# Editing a nanobody against ClpS

The target is the ATP-dependent Clp protease adapter protein ClpS from Gammaproteobacteria.

Target sequence: MKNEVNKEYTTNLEALTETGEPPLYAVVVHNDDFTPMEFVVGILEKFFFMDRQQAAQTMLEAHTNGKAACGIFSKDYAESKIVQVIEYAHTHEHPLHCSMEVA

Starting nanobody, numbered sequentially along its chain: EVQLVESGGGLVKPGGSLRLSCAASGFTFSSYTMAWFRQAPGKEREFVSAIFPSGLTFYARSVKGRFTISRDNAKNSLYLQMNSLRAEDTAVYYCAAAGKPISNFKPSTFDYWGQGTLVTVSS

Predicted starting complex, target first:
Amino acid sequence: MKNEVNKEYTTNLEALTETGEPPLYAVVVHNDDFTPMEFVVGILEKFFFMDRQQAAQTMLEAHTNGKAACGIFSKDYAESKIVQVIEYAHTHEHPLHCSMEVA
Amino acid sequence: EVQLVESGGGLVKPGGSLRLSCAASGFTFSSYTMAWFRQAPGKEREFVSAIFPSGLTFYARSVKGRFTISRDNAKNSLYLQMNSLRAEDTAVYYCAAAGKPISNFKPSTFDYWGQGTLVTVSS
């Protein structure tokens, strides 16, 4: 390592070392009292590839706990899923909220 | 006139089984979400299980793995097979129906109700 680059490289290397594996994100659906239950199950099947039983259980978890994790993904993939879900729900005029959290 | 008539309740020992039936009339059964609720003495009516027109089923955590909901659209009938019965399952069981998409399993979401059938689980 070069001396001048050593400080910036060490700072960049420490950032790279601390993020040697990029963080993963949980995509989370939030409970609401307006989105039909079957629609939420359909979302989980369509966008998170859950089978029907898994999707139903996840939907009930959201009702019980206020939210439920749909899957754990890379940052870009999680962002893409959130956009897809929100746009799909908007097209069907449902207020379903979907977000991401560091896993 | 919409009618929901439950039957099949009775006295059973812990660990036993019962099968409840609900005969429906006065609406297009195949297009309704059907559910079972129960009410124990001194408690509020609670969700047990539901089956949607699509065939999708839901179970309360306390009954999952022990109870099985089913429907026969040709007979306009809803069923609840109850296995491994426990004392805490003692309640009046109600059949309920909702004609529109539902967003929760609160009793207020369901449009039609039966009169109930008593299930007693006791040694």

Every structure and outcome here is a computer prediction, and none has been measured in an experiment.

## Trial 1

The binder's S54 hydrogen-bonds to target E38 and R52, L56 rests against target V41 and R52, and N104 grazes target D33, M37 and H63. What does S54F+L56H+N104Y do?

Prediction: The modelled interaction gets much weaker, and no reliable pose emerges. Phenylalanine cannot make serine's side-chain hydrogen bonds, which may matter, but any of these bulkier residues could be responsible.

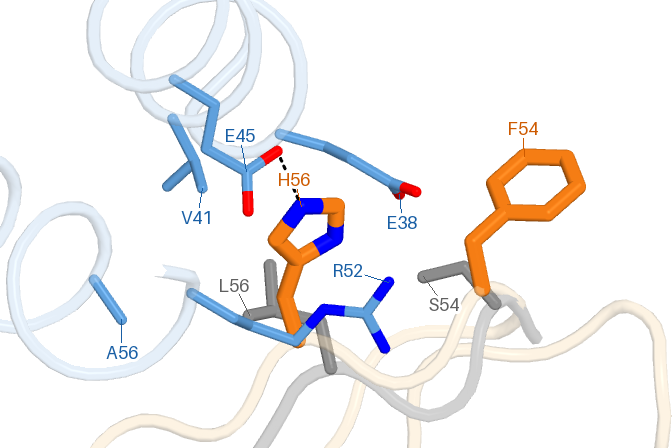
Binder edits L56H+S54F, with old side chains gray, new ones orange, and target E38, V41, E45, R52 and A56 blue. These views use one predicted model apiece and draw its polar contacts as dashes; some don't hold up in repeat predictions, and the text doesn't count them.

## Trial 2

Binder S54 bonds to target E38 and R52, F58 covers target A56 and M59, and S103 hydrogen-bonds to the target backbone at F34 and T35. How does S54D+F58L+S103G fare?

Prediction: The predicted effect is strongly negative, and the binder cannot be placed with confidence. An acid near target E38, a lost ring and a lost hydroxyl are all plausible costs.

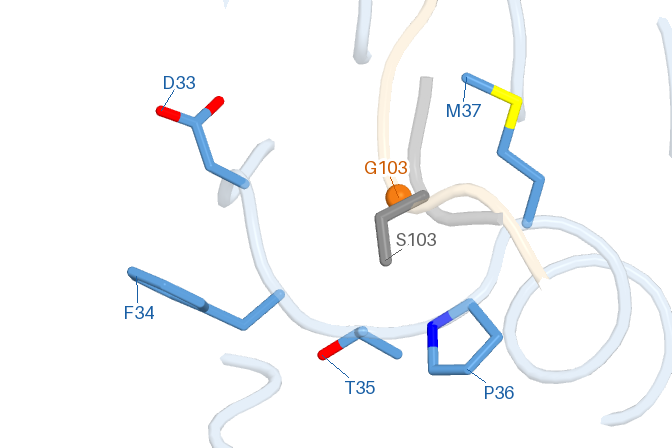
Binder edit S103G beside target D33 through M37.

## Trial 3

Binder P53 has no steady partner, S54 bonds to target E38 and R52, and P101 leans on target P36. What follows from P53E+S54R+P101V?

Prediction: The modelled interaction gets weaker. With no dependable pose, one can only suspect that arginine sits poorly near target R52, or that removing the prolines loosens the binding loops.

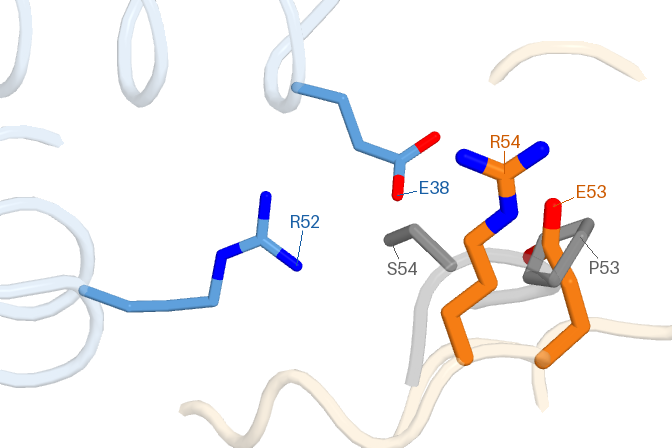
Binder edits S54R+P53E near target E38 and R52.

## Trial 4

What about P53K+S54H+N104V, which replaces the binder's noncontacting proline, its serine bonded to target E38 and R52, and its asparagine skimming target D33, M37 and H63?

Prediction: The predicted effect is negative, leaving the starting design as the incumbent. The pose is too uncertain to explain why, though the lost serine is again a suspect.

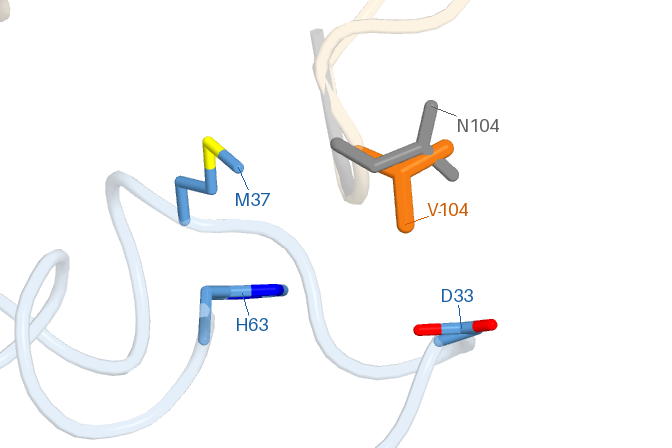
Binder edit N104V with target D33, M37 and H63.

## Trial 5

Binder G55 brushes target R52, L56 contacts target V41 and R52, and S103 bonds to the backbone of target F34 and T35. How does G55Y+L56I+S103Y compare?

Prediction: The modelled interaction is about unchanged, so the incumbent stays. Binder Y55 finds no steady partner, I56 keeps leucine's contacts and adds target E38, and Y103 lies along target D33 through P36. Added packing may offset the lost hydrogen bonds.

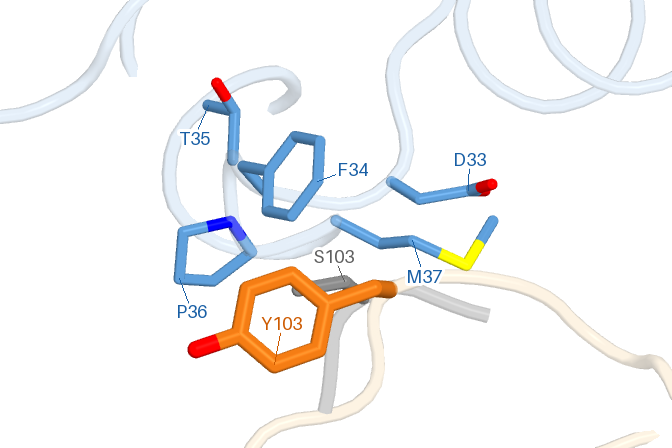
Binder edit S103Y beside target D33 through M37.

## Trial 6

Binder T57 only grazes target A56, while F105 in CDR3 sits against target M37 and L60. What happens with T57I+F105L?

Prediction: The modelled interaction gets stronger, and this design becomes the incumbent. Binder I57 still just grazes target A56, and L105 keeps target M37 but leaves L60. Binder L56 now reaches target E38, and F58 reaches target M37. The smaller leucine may let CDR2 settle against the target's helices, although neither edit is tested alone.

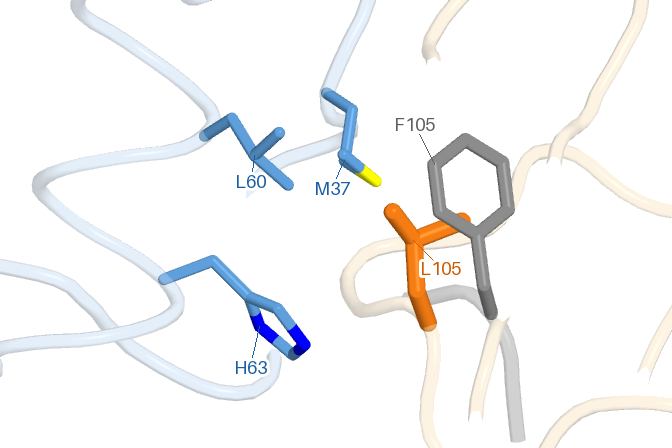
Binder edit F105L with target M37, L60 and H63.

## Trial 7

In the incumbent, F29 has no steady target contact, S54 hydrogen-bonds to target E38, and I57 skims target A56. What does F29L+S54D+I57L bring?

Prediction: The predicted effect is large and negative. Binder D54 forms a salt bridge with target R52 but also lies near target E38, and repulsion between the acids may outweigh that bridge. Binder L57 gains contact with target Q53 and L29 stays out of contact, while P101 loses target P36.

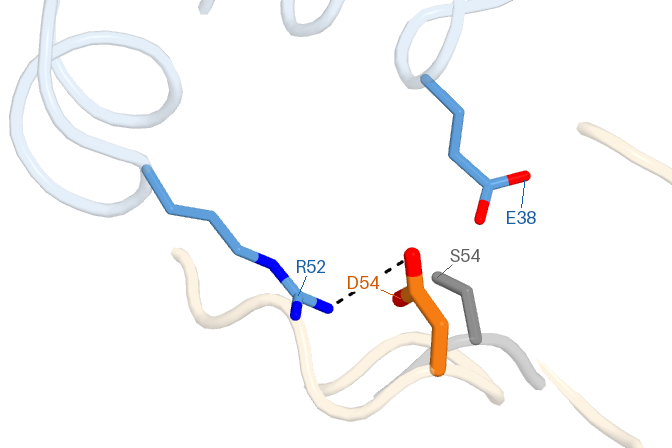
Binder edit S54D with target E38 and R52.

## Trial 8

Binder L56 lies against target E38, V41 and R52, and S103 bonds to the backbone of target F34 and T35. Where does L56Y+S103N lead?

Prediction: A weaker modelled interaction results. Binder Y56 adds a hydrogen bond to target E45, and N103 bonds to the backbone of target D33 instead. Binder K106 loses its salt bridge with that aspartate, which may cost more than the new bonds return.

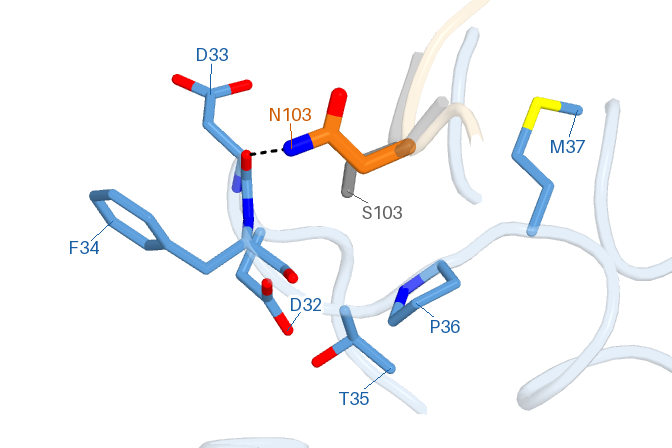
Binder edit S103N beside target D32 through M37.

## Trial 9

Binder T33 and P53 make no steady target contact, while K106 forms a salt bridge with target D33. What is the effect of T33A+P53S+K106R?

Prediction: The predicted effect is positive, and all three edits enter the incumbent. Binder A33 and S53 remain without partners, and R106 keeps the bridge. Binder I102 and S103 even lose some packing, so the contacts do not explain the gain.

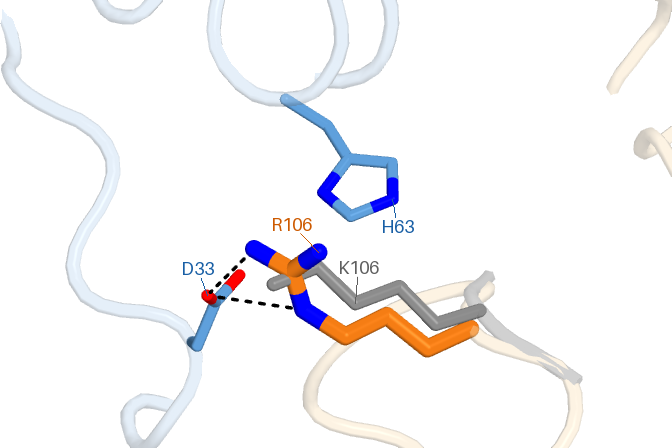
Binder edit K106R with target D33 and H63.

## Trial 10

Binder F52 presses on target M37 and E38, and F58 covers target M37, V41, A56 and M59. How does the interface respond to F52R+F58E?

Prediction: The modelled interaction becomes far weaker, with no trustworthy pose. Both rings lie on a largely nonpolar surface, where charged replacements would probably shed water with little compensation.

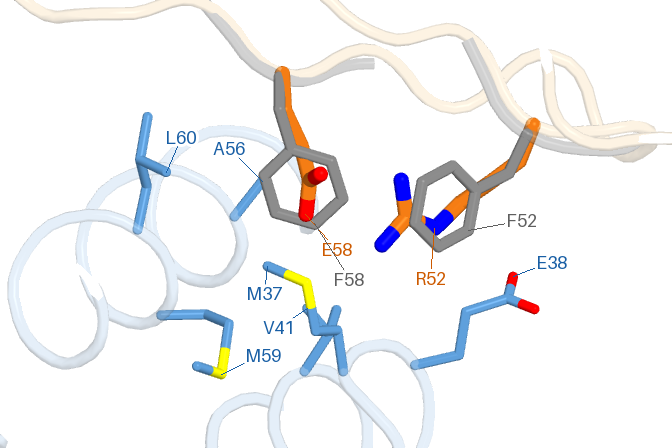
Binder edits F58E+F52R laid onto the earlier design's pose, with target M37, E38, V41, A56, M59 and L60.

## Trial 11

Binder A33 and S53 lack steady partners, and I57 lightly touches target A56. Does A33V+S53P+I57T make a difference?

Prediction: The predicted effect is roughly neutral, and the incumbent is kept. Binder V33 and P53 find no partners, and T57 still brushes target A56. Since two edits restore starting residues, binder S53 and I57 seem dispensable to the earlier gains.

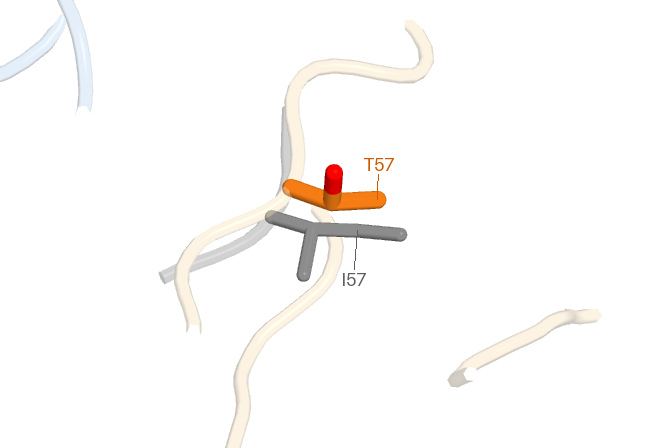
Binder edit I57T, with no target residue close enough to draw.

## Trial 12

Binder I57 grazes target A56, while L105 contacts target M37 and H63, bonding to the latter through its backbone. What comes of I57F+L105F?

Prediction: The modelled interaction weakens. Binder F57 engages target Q53, F105 trades target H63 for L60, and binder F47 and F58 lose target L60 and M37, respectively. Together with trial 6, this suggests that a ring at 105 hinders its neighbours' packing, though position 57 changes both times.

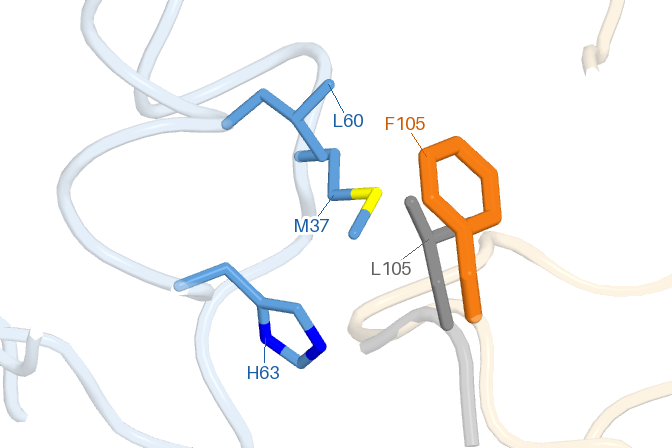
Binder edit L105F with target M37, L60 and H63.

## Trial 13

Binder S54 bonds to target E38, L56 meets target E38, V41 and R52, and Y59 skims target L60. How does S54D+L56Y+Y59F turn out?

Prediction: The predicted effect is sharply negative. No reliable pose is available to inspect, but repulsion between binder D54 and target E38 would be consistent with trial 7.

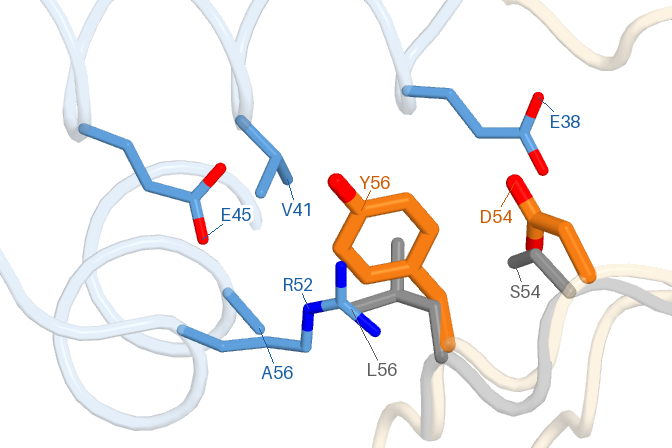
Binder edits L56Y+S54D with target E38, V41, E45, R52 and A56.

## Trial 14

Binder S54 hydrogen-bonds to target E38 through its side chain, whereas I102 bonds backbone to backbone with target M37. What should we expect from S54Y+I102L?

Prediction: The modelled interaction gets much weaker. Binder L102 preserves the backbone bond, but Y54 hardly reaches target E38. The tyrosine is the likelier cause, perhaps because its hydroxyl sits too far out to stand in for serine's.

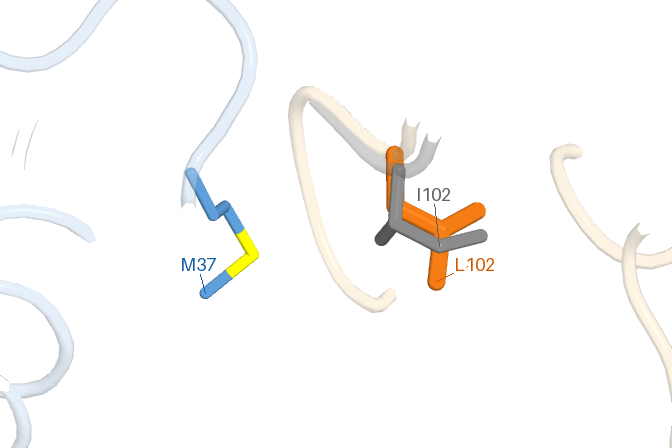
Binder edit I102L beside target M37.

## Trial 15

Binder L56 and F58 together cover target M37, E38, V41, R52, A56 and M59, and binder Y59 brushes target L60. What does L56V+F58I+Y59M do?

Prediction: The modelled interaction holds about level, and the edits are not adopted. Binder V56 retains target V41 and R52, I58 meets target A56, M59 and L60, and binder M59 stays peripheral. Nonpolar character may count for more here than an aromatic ring.

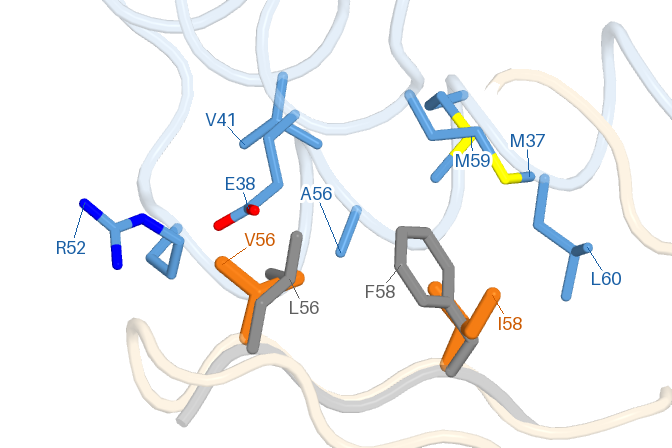
Binder edits F58I+L56V with target M37, E38, V41, R52, A56, M59 and L60.

## Trial 16

Binder S54 bonds to target E38, I57 skims target A56, and R106 pairs with target D33. How does S54D+I57L+R106K compare?

Prediction: Here the predicted effect is negative. Binder K106 keeps the salt bridge, and the backbone of L57 bonds to target Q53. Binder D54 again pairs with target R52 while lying close to E38, making like-charge repulsion a reasonable explanation.

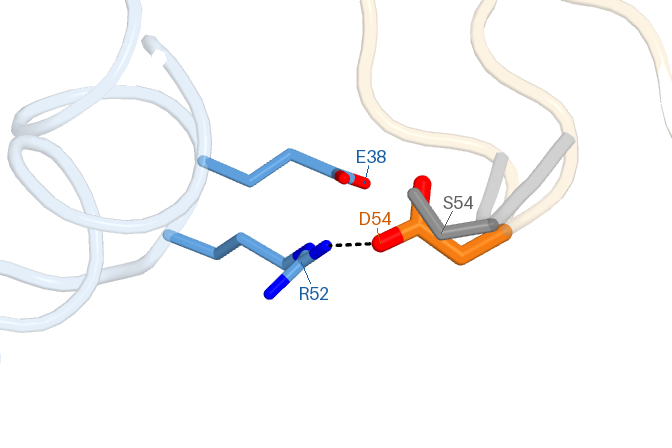
Binder edit S54D near target E38 and R52.

## Trial 17

Binder I102 and S103 bond to the target backbone at M37 and F34, respectively, and R106 bridges to target D33. What happens with I102V+S103L+R106K?

Prediction: Little changes in the modelled interaction, so the incumbent remains. Binder V102 keeps the backbone bond and K106 the bridge. Binder L103 nestles against target D33, F34 and P36, possibly compensating for the missing hydroxyl. Lysine's adequacy here cautions against crediting trial 9 to arginine alone.

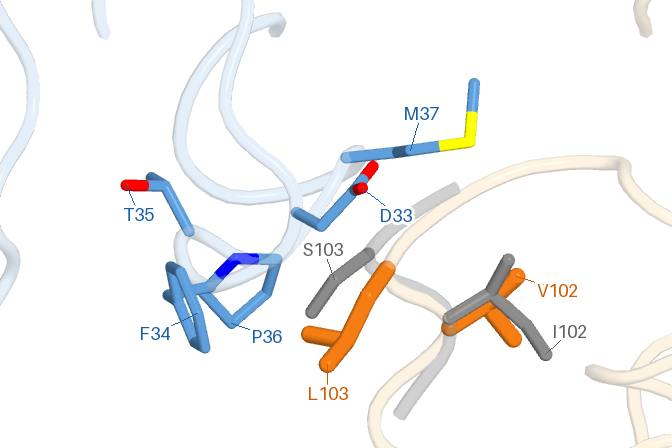
Binder edits S103L+I102V beside target D33 through M37.

## Trial 18

Binder L56 touches target E38, V41 and R52, while R106 pairs with target D33. What is the result of L56W+R106T?

Prediction: The modelled interaction gets weaker. Binder W56 spreads across target V41, E45, R52, A55 and A56, while T106 merely grazes target H63. The broader packing may fail to repay the lost salt bridge, or tryptophan's bulk may itself be a burden.

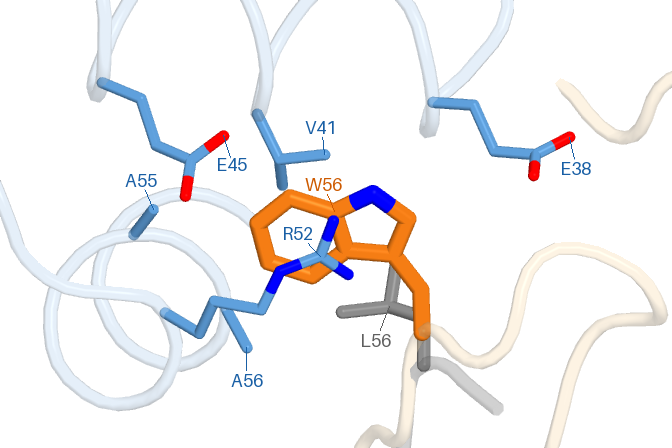
Binder edit L56W with target E38, V41, E45, R52, A55 and A56.

## Trial 19

Binder I57 brushes target A56, N104 skims target D33, M37 and H63, and R106 bridges to target D33. How does I57W+N104W+R106Y fare?

Prediction: The predicted effect is heavily negative, and the binder's placement becomes uncertain. Losing the positive charge and crowding the loops with large rings are both possible causes.

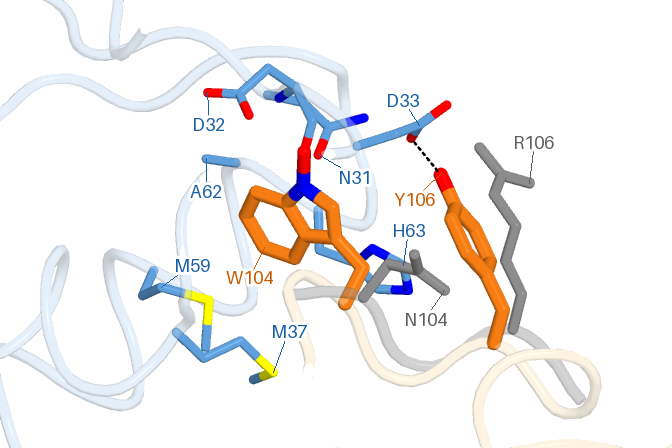
Binder edits N104W+R106Y with target residues including D33, M37, M59 and H63.

## What ClpS wants from a binder

The best design is the incumbent from trial 9, carrying T33A+P53S+T57I+F105L+K106R. Its modelled interaction is much stronger than the starting design's, and its interface is predicted with moderate confidence.

Final sequence: EVQLVESGGGLVKPGGSLRLSCAASGFTFSSYAMAWFRQAPGKEREFVSAIFSSGLIFYARSVKGRFTISRDNAKNSLYLQMNSLRAEDTAVYYCAAAGKPISNLRPSTFDYWGQGTLVTVSS

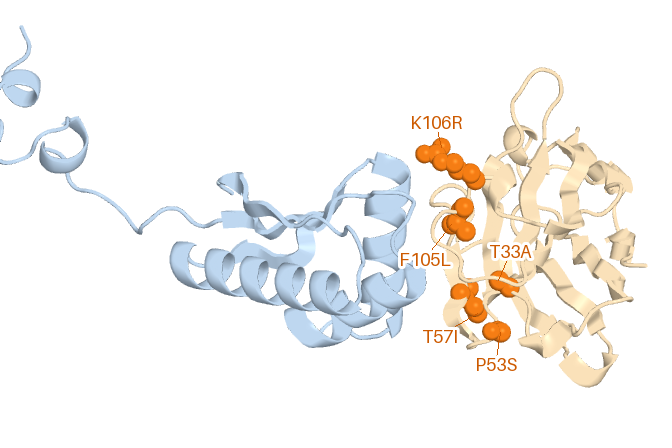
The final complex, with the target pale blue, the binder pale orange, and side chains that differ from the start as orange spheres.

In CDR2, the predictions favor nonpolar side chains at 52, 56 and 58, covering the target's helical surface around M37, V41, A56 and M59. They also favor the small, neutral S54, which hydrogen-bonds to target E38. Every variant replacing it fares worse, although always alongside other edits.

In CDR3, they favor a backbone bond from 102 to target M37, and either serine or a side chain that packs along the target's F34 loop at 103. Leucine appears preferable to phenylalanine at 105, against target M37 and H63, while arginine or lysine at 106 can pair with target D33. The binder's framework adds F47 against target L60 and K64 bonded to target Q57.

With the caveat that no edit is tested alone, the predictions argue against an acid or a bulky residue at binder position 54, charges at 52 and 58, aromatic rings at 56, and removing the positive charge at 106.